Engineer: The target is a C-type lysozyme inhibitor domain-containing protein from Methylococcus.

Target sequence: MKSIAGLLALGLVPAVSHAAASHCTAEEKTVFSCSVGEKIVSVCASKELSPTAGSIQYRFGPEGHPEIKLPDPAAHPANSVKGETLMYSGGGGAFLRFSKGEYNYVVYTGSGKGWKKDGVVVDKGGKLIANFRCKGAPVSELGPDFFQGSGTPEDEREFDIP

Starting binder sequence: DDDIEFLLRLIRYIRDEEYKEFFLYFLERIRGDERFRVLLRQLRRDFFERVGGNSDDRRRIRRALRDFFWRLIRRFPDEFREFLRDRFRFRFPR

The predicted pose of the binder on its target:
């Protein structure tokens, strides 16, 4: 029994594929997501998100098994993340920085003359530890409208996409 | 036009010639485009919401203009590509 009913079941399969690689649930909004090697980086937010309500969380790990969640539990952007737009010759970008101790997890998207780069940088006290590049175009809402609509504070620390 | 004059006033605070050239280039080419006018009104709103408080410093102005730039290049990608082509042709090495 897989003719038309199979297509409806395959509708579930395309929905899984169309959800793209993501650690966000159906009850959440995907702010950023992409595959990085064998793992997935996602930034997930509550469906209702305003400058005074809602929550955000960075998730990183294999599908179905996020190994890192920041903040944990999820918290409002004003208390957990900082973000900024970037300007480059021939383009521009944006980033979100999630911090835990000396470690920073900086989700970024950007483009310039002859390049496009999306991913996550991990640094310890400003020293680059790792840079995980997206395998393809990410799902991304990073930018000034998201920062303003979510109450994400400005980041006074510089960031340059590696 | 109040919104255009507002942008022109903010441009005077810009010291980076690339930013200034960018905004003047777009203003000349698309000032009549309603989508551009929507972004100008947003720049004005963003400026007053961000400039309030204890500082009117150039950093906050620069940030408002950078966010405006970010929106412009996404809303007008063909015009931005044309700007890069024209500017690249006349750009000198440092």
């Amino acid at each position: 029994m897989k003719s038309i009913a199979g297509l409806l079941a395959l509708g579930l399969v395309p929905a899984v594929s169309h959800a793209a690689a993501s650690h966000c649930t159906a009850e959440e909004k995907t702010v950023f997501s992409c595959s990085v090697g064998e793992k997935i980086v996602s930034v997930c937010a509550s469906k209702e998100l305003s400058p005074t309500a809602g929550s955000i969380q960075y998730r990183f790990g294999p599908e179905g098994h996020p190994e890192i969640k920041l903040p944990d539990p999820a918290a409002h952007p004003a208390n957990s993340v900082k973000g900024e737009t970037l300007m480059y010759s021939g383009g521009g970008g944006a980033f979100l920085r999630f911090s835990k101790g000396e470690y920073n997890y900086v989700v970024y998207t950007g483009s310039g003359k002859g390049w496009k780069k999306d991913g996550v940088v991990v640094d310890k006290g400003g020293k680059l530890i790792a840079n995980f590049r997206c395998k393809g175009a990410p799902v991304s809402e990073l930018g000034p409208d998201f920062f303003q609509g979510s109450g994400t504070p400005e980041d006074e620390r510089e960031f340059d996409i590696p | 036009d109040d919104d255009i004059e507002f942008l022109l006033r903010l441009i005077r605070y810009i010291r980076d010639e690339e930013y200034k050239e960018f905004f003047l280039y777009f203003l000349e080419r698309i000032r009549g485009d309603e989508r551009f006018r929507v972004l100008l009104r947003q720049l004005r709103r963003d400026f007053f919401e961000r400039v309030g408080g204890n500082s009117d410093d150039r950093r906050r102005i620069r940030r408002a203009l950078r966010d405006f730039f970010w929106r412009l290049i996404r809303r007008f990608p063909d015009e931005f590509r044309e700007f890069l082509r024209d500017r690249f042709r006349f750009r000198f090495p440092r």

Analyst: All structures and binding outcomes here are computational predictions, and none has been measured.

Engineer: With the starting binder as the template, is a variant carrying Y19L, R63L and R71K a stronger binder or a weaker one?

Analyst: A much weaker one, by prediction. In the template, Y19 in helix 2 packs against target M87. In helix 4, R63 forms salt bridges with target E84 and E154, and R71 with target D145. The variant has no reliable bound position. Leucine cannot pair with acids, which may contribute, but the mutations' effects can't be separated.

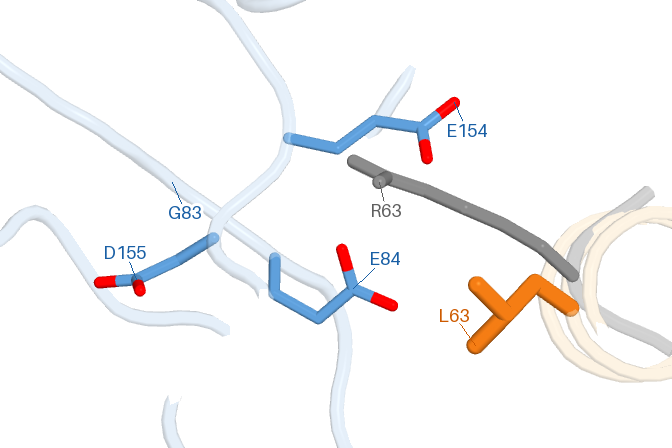
R63L near target E84, E154 and D155, overlaid on the template's pose, with the old side chain gray, the new one orange and target residues blue. Dashes in these pictures mark polar contacts in a single prediction; a bond that most other predictions lack is treated as absent in the text.

Engineer: How does R60E change affinity?

Analyst: It is predicted to raise it, so this variant becomes the template. Neither arginine nor glutamate at this helix 4 position makes steady contact with the target. Elsewhere, binder W70 gains packing against target G92 and A94. The benefit may be indirect, and the contacts don't reveal its cause.

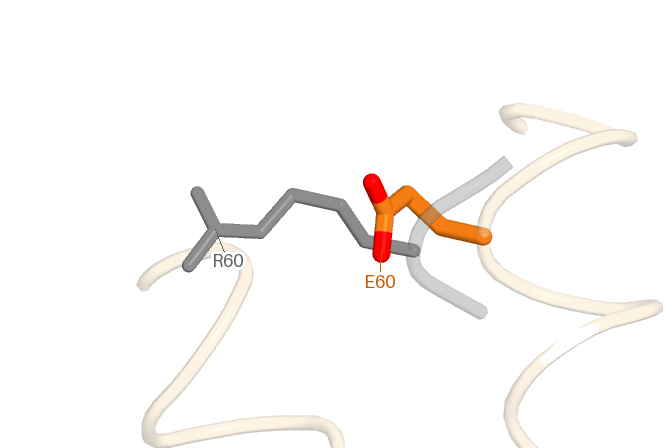
R60E, with no target residue close enough to be drawn.

Engineer: Do R50K, R66Y and L84F make it bind better?

Analyst: No, predicted binding is far worse, with no convincing docked arrangement. In the template, R50 in helix 3 pairs with target E154, and L84 in helix 5 rests on target G90. R66 in helix 4 lies along the target strand from E84 to M87, pairing with E84 and hydrogen bonding to T85. Rigid aromatic rings might fit these places poorly, though no mutation is isolated.

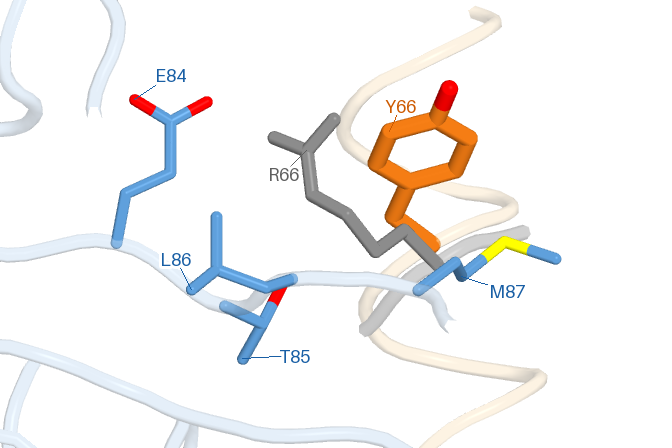
R66Y beside target E84, T85, L86 and M87.

Engineer: Is E18D a gain-of-affinity mutation?

Analyst: No, computed affinity is about unchanged, and the template stays. The shorter acid in helix 2 keeps the hydrogen bond to target S89 and the salt bridge with target K113, but loses a hydrogen bond to the target G90 backbone. Either acid seems able to serve this polar patch.

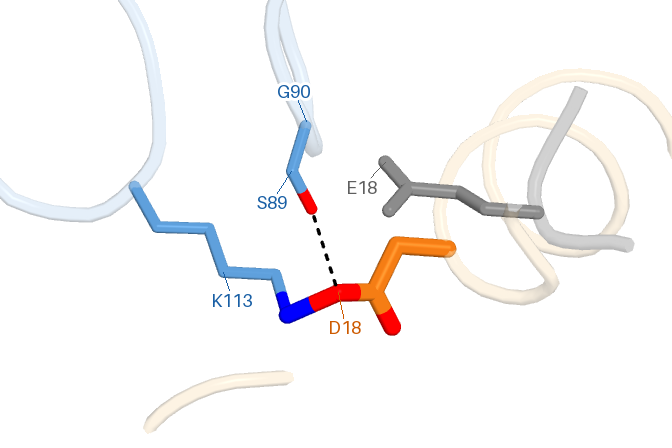
E18D beside target S89, G90 and K113.

Engineer: Would I regret ordering R71G?

Analyst: Probably, since predicted binding falls sharply. Binder R71 packs against P144, pairs with D145 and hydrogen bonds to Q148, all in a target helix. Glycine has no side chain to do this and can also destabilize the binder's helix. No dependable pose emerges.

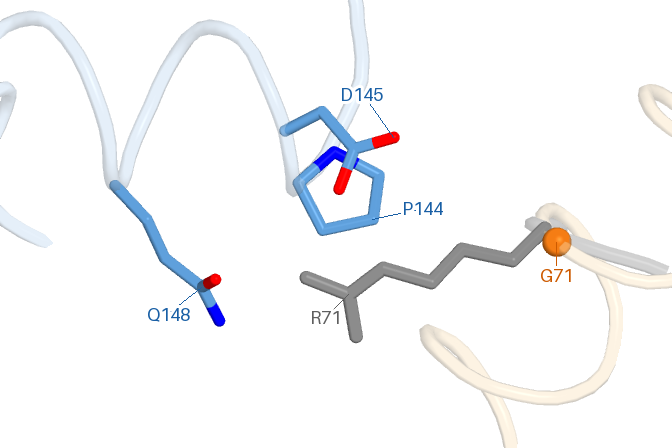
R71G near target P144, D145 and Q148, overlaid on the template's pose.

Engineer: Is a variant with E18D, Y19I and R66A worse at binding than the template?

Analyst: No, it's predicted to be better, and it becomes the template. D18 still engages target S89 and K113. I19 keeps tyrosine's contact with target M87 and adds Y88. A66 gives up arginine's salt bridge and hydrogen bonds but still packs against target T85, L86 and M87. Binder F23 also gains contact with target M87.

A small residue at 66 may let the helix settle against the strand. E18D alone made little difference, which points toward the other mutations or the combination.

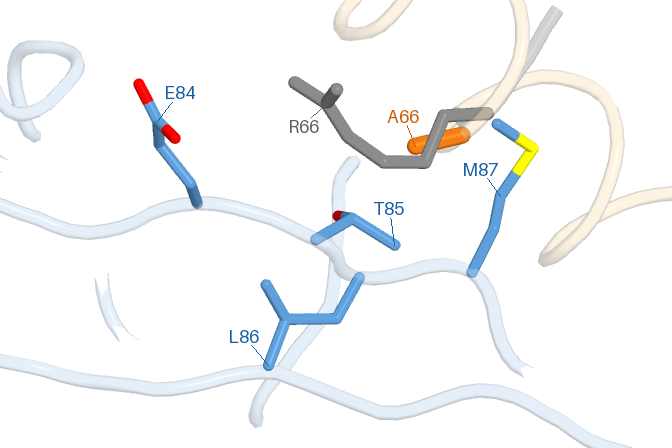
R66A beside target E84, T85, L86 and M87.

Engineer: Which describes D18N, L65A and W70R together: stronger or weaker?

Analyst: Far weaker in the prediction, and the binder sits differently. N18 keeps a hydrogen bond to target S89 but loses the charge pairing with K113. In helix 4, A65 loses leucine's contact with target M87. W70 covers target T85, G93, A94 and L142 through P144, whereas R70 sits by target E154 and E156. Its new salt bridge with E154 seems a poor trade for that packing, although the other mutations may contribute.

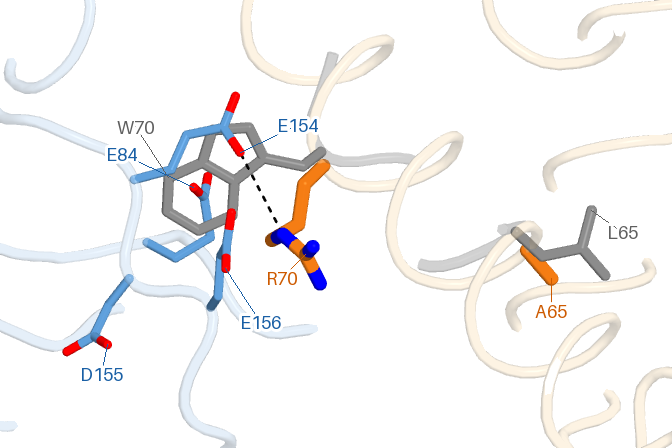
W70R and L65A with target E84, E154, D155 and E156, the old binder overlaid on the new pose.

Engineer: What does R71K alone do to affinity?

Analyst: It is expected to lower it greatly. Lysine still packs against target P144, but the salt bridge to D145 and hydrogen bond to Q148 disappear. Binder D46 also loses its hydrogen bond to target Q148. Positive charge alone appears insufficient, perhaps because arginine's longer reach and flat guanidinium group let it engage both partners.

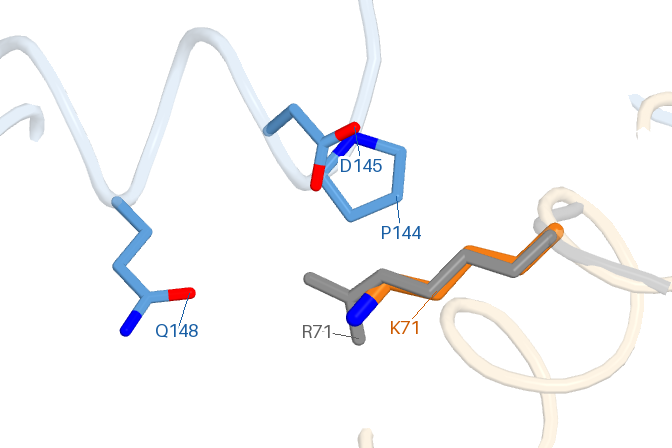
R71K beside target P144, D145 and Q148.

Engineer: Does binding improve with F23L, R50Y and L84R?

Analyst: No, modelled binding gets worse. L23 in helix 2 loses phenylalanine's contact with target M87. Y50 gives up the salt bridge with target E154 and only grazes Q148. R84 stays against target G90 and adds a hydrogen bond to the G112 backbone. The losses plausibly outweigh that gain, but their shares are unknown.

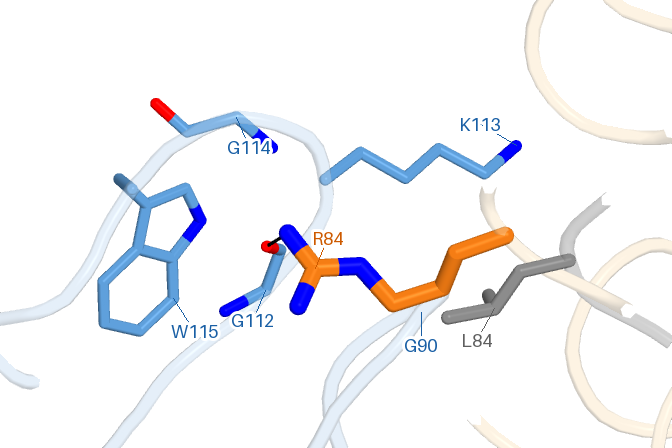
L84R near target G90, G112, K113, G114 and W115.

Engineer: Do D18S, A66I and D67E give a gain in affinity?

Analyst: No, they greatly reduce predicted affinity and leave the binder without a credible placement. Serine lacks the charge that pairs D18 with target K113. Isoleucine adds branched bulk where A66 meets the target strand. Glutamate lengthens D67, which hydrogen bonds to target T85 and packs against P144. Crowding along helix 4 is one possible explanation.

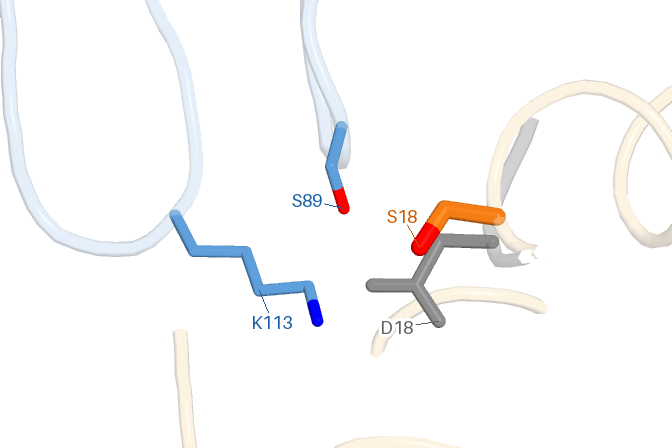
D18S near target S89 and K113, overlaid on the template's pose.

Engineer: Is R71F something I'd regret ordering?

Analyst: Probably, as binding is predicted to be much worse, with no trustworthy pose. A phenyl ring could in principle cover target P144, but it cannot replace arginine's polar bonds to target D145 and Q148. Bulk doesn't appear to be enough here.

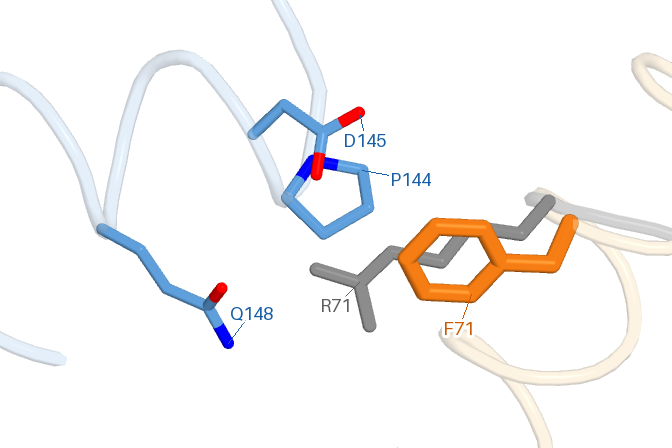
R71F near target P144, D145 and Q148, overlaid on the template's pose.

Engineer: Is the R59L, R71M and R87V variant worse than the template?

Analyst: Yes, far worse by prediction, and its placement is uncertain. Leucine cannot make the hydrogen bonds from R59, in helix 4, to the backbone of target D155 and E156. Methionine is long but lacks R71's charge. R87V, in helix 5, removes a positive charge near target K113, which might otherwise help. The earlier mutations at 71 make R71M a likely contributor.

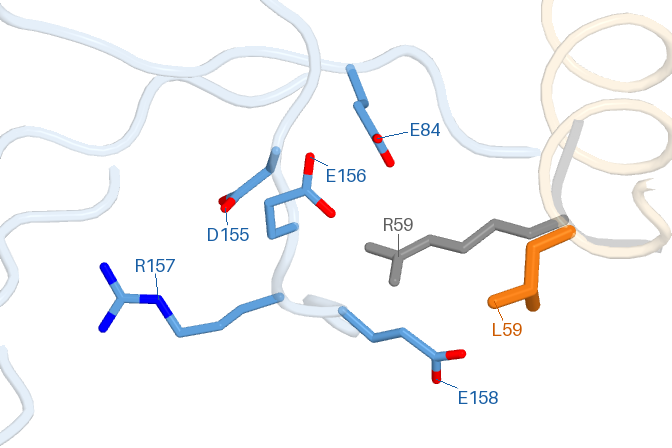
R59L near target E84 and D155 through E158, overlaid on the template's pose.

Engineer: Does L84D make a stronger binder or a weaker one?

Analyst: A weaker one, as modelled. Leucine rests on target G90, while aspartate loses that contact and only brushes target K113, without a salt bridge. Binder A66 also loses its packing against target M87. This glycine-rich target loop may prefer nonpolar cover to a short acid.

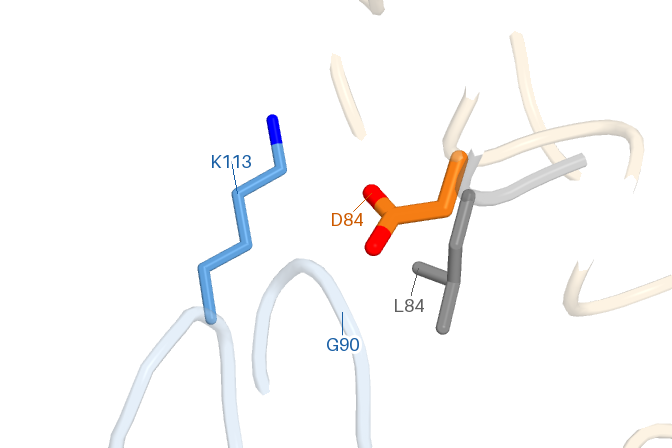
L84D near target G90 and K113.

Engineer: How do F22A, F69Y and W70F change affinity?

Analyst: They are predicted to raise it, making this the new template. Position 22 in helix 2 has no steady target contact before or after. Y69 in helix 4 keeps target M87 but loses G91, which binder F80 now touches. F70 keeps target T85, G93, G143 and P144 while giving up A94 and L142. A smaller ring evidently can serve this patch, but the contacts don't explain the gain or single out a mutation.

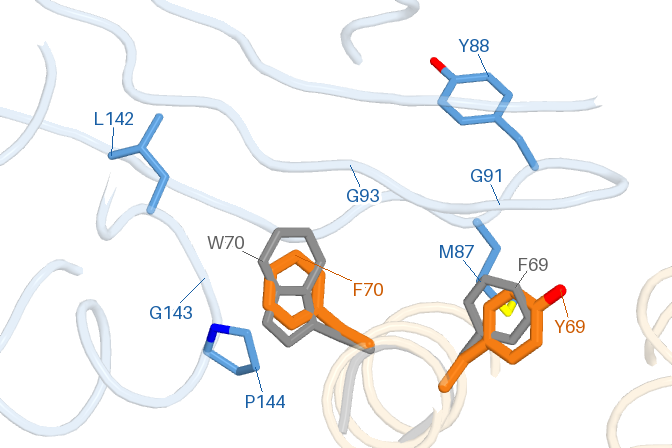
W70F and F69Y among target M87, Y88, G91, G93, L142, G143 and P144.

Engineer: Does F90K help it bind?

Analyst: No, predicted binding stays about the same, so the template is kept. F90, in a loop near the binder's end, packs against target K113, and lysine makes no steady contact. That packing seems dispensable.

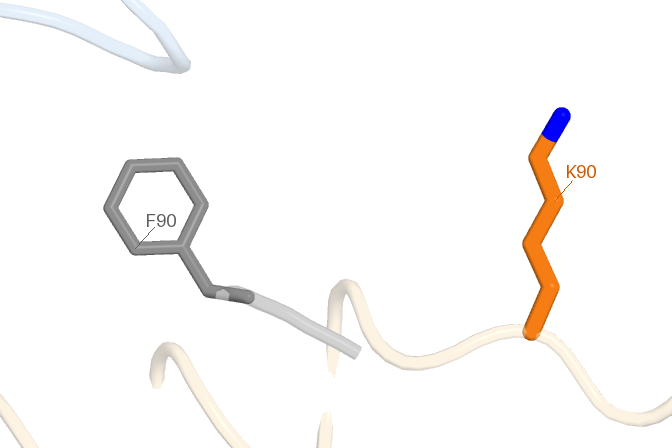
F90K, with the old binder overlaid on the new pose and no target residue close enough to be drawn.

Engineer: On this template, is R71G a gain-of-affinity mutation?

Analyst: No, computed affinity drops steeply again. Glycine retains none of arginine's contacts with target P144, D145 and Q148. The improvements elsewhere apparently haven't relieved the dependence on this side chain.

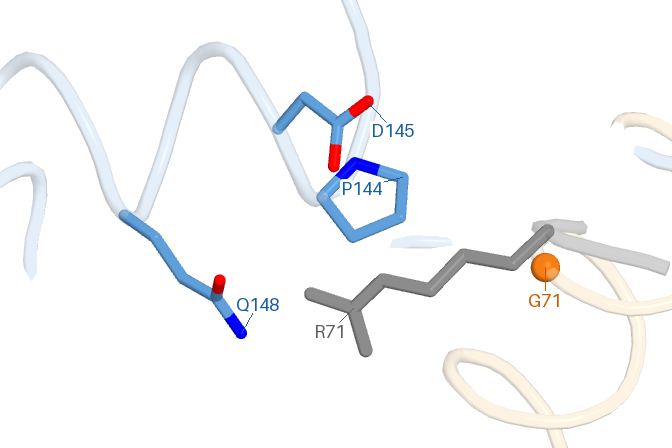
R71G beside target P144, D145 and Q148.

Engineer: Would I regret ordering I14V, Q42R and D46E together?

Analyst: Not really. Predicted binding is about unchanged, and the template stands. Loop position 14 has no steady target contact either way. In helix 3, Q42 and D46 only graze target Q148, whereas R42 and E46 both hydrogen bond to it, and R42 pairs with target D145. These bonds bring no net gain, perhaps because binder R71 already serves the same partners.

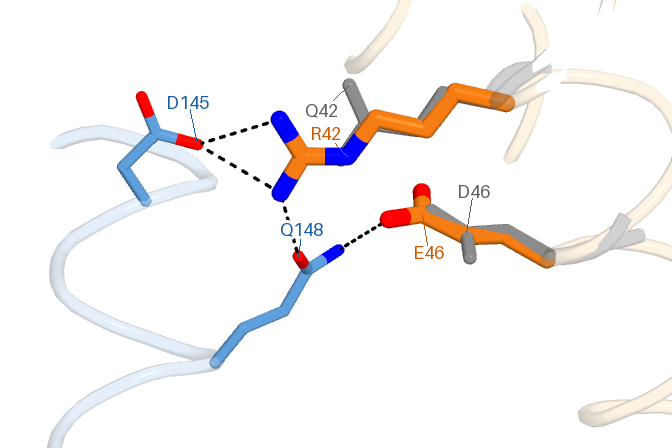
Q42R and D46E near target D145 and Q148.

Engineer: Is a variant with R59L, I73V and R74S worse at binding?

Analyst: Yes, it is predicted to be worse. All lie in helix 4. L59 loses arginine's hydrogen bonds to the backbone of target D155 and E156, and the shorter V73 no longer reaches target G91. Position 74 has no steady target contact in either form. Binder R75 gains a salt bridge with target D145, apparently too little to compensate.

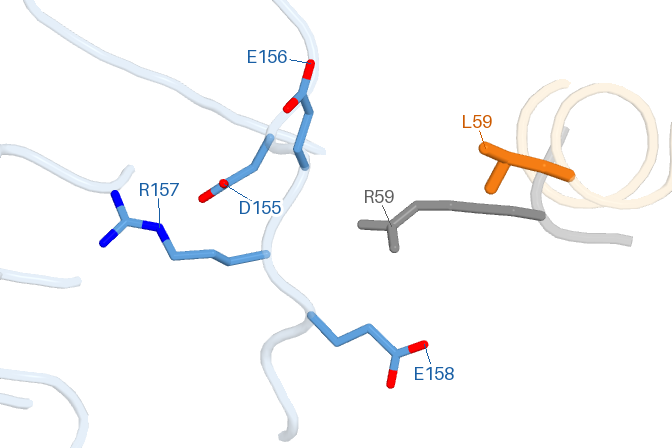
R59L near target D155, E156, R157 and E158.

Engineer: Which design is best overall?

Analyst: The template carrying E18D, Y19I, F22A, R60E, R66A, F69Y and W70F. It is predicted to bind far better than the starting binder, with a confidently modelled interface.

Final binder sequence: DDDIEFLLRLIRYIRDEDIKEAFLYFLERIRGDERFRVLLRQLRRDFFERVGGNSDDRREIRRALADFYFRLIRRFPDEFREFLRDRFRFRFPR

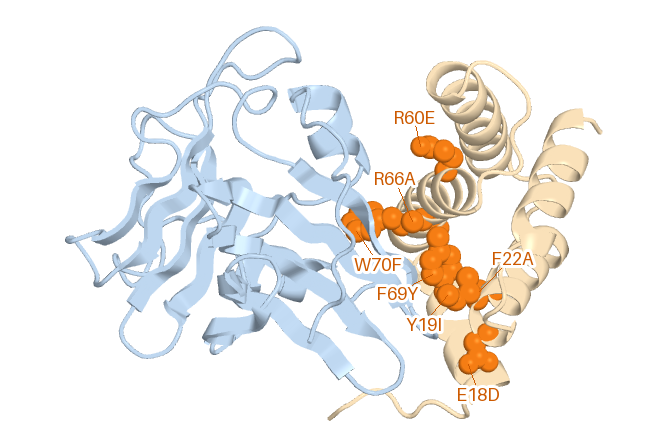
The whole final complex, with the target pale blue, the binder pale orange and side chains that differ from the start as orange spheres.

Engineer: What does this target want from a binder?

Analyst: The predictions favor an interface built around binder helix 4. The clearest preference is arginine at 71, against target P144, D145 and Q148. Lysine, glycine and phenylalanine each weaken predicted binding greatly.

Beside it, the favored designs have an aromatic ring at 70, a small residue at 66 against the target strand, and aspartate at 67 bonding to target T85. Binder I19, F23, L65 and Y69 surround target M87, while I73, F80 and L84 cover target G90 and G91. Around this packing, an acid at 18 meets target S89, and binder arginines 50, 59, 62 and 63 engage target E84 and the acidic loop from E154 to E158. Many of these positions change only in combination, or not at all, so their individual importance is less certain.

The predictions argue against replacing R71 or putting aspartate at 84. More tentatively, they disfavor arginine at 70, tyrosine or isoleucine at 66, and trimming the nonpolar cover. Extra polar bonds don't guarantee better predicted binding, while a mutation with no steady target contact, such as R60E, can improve it.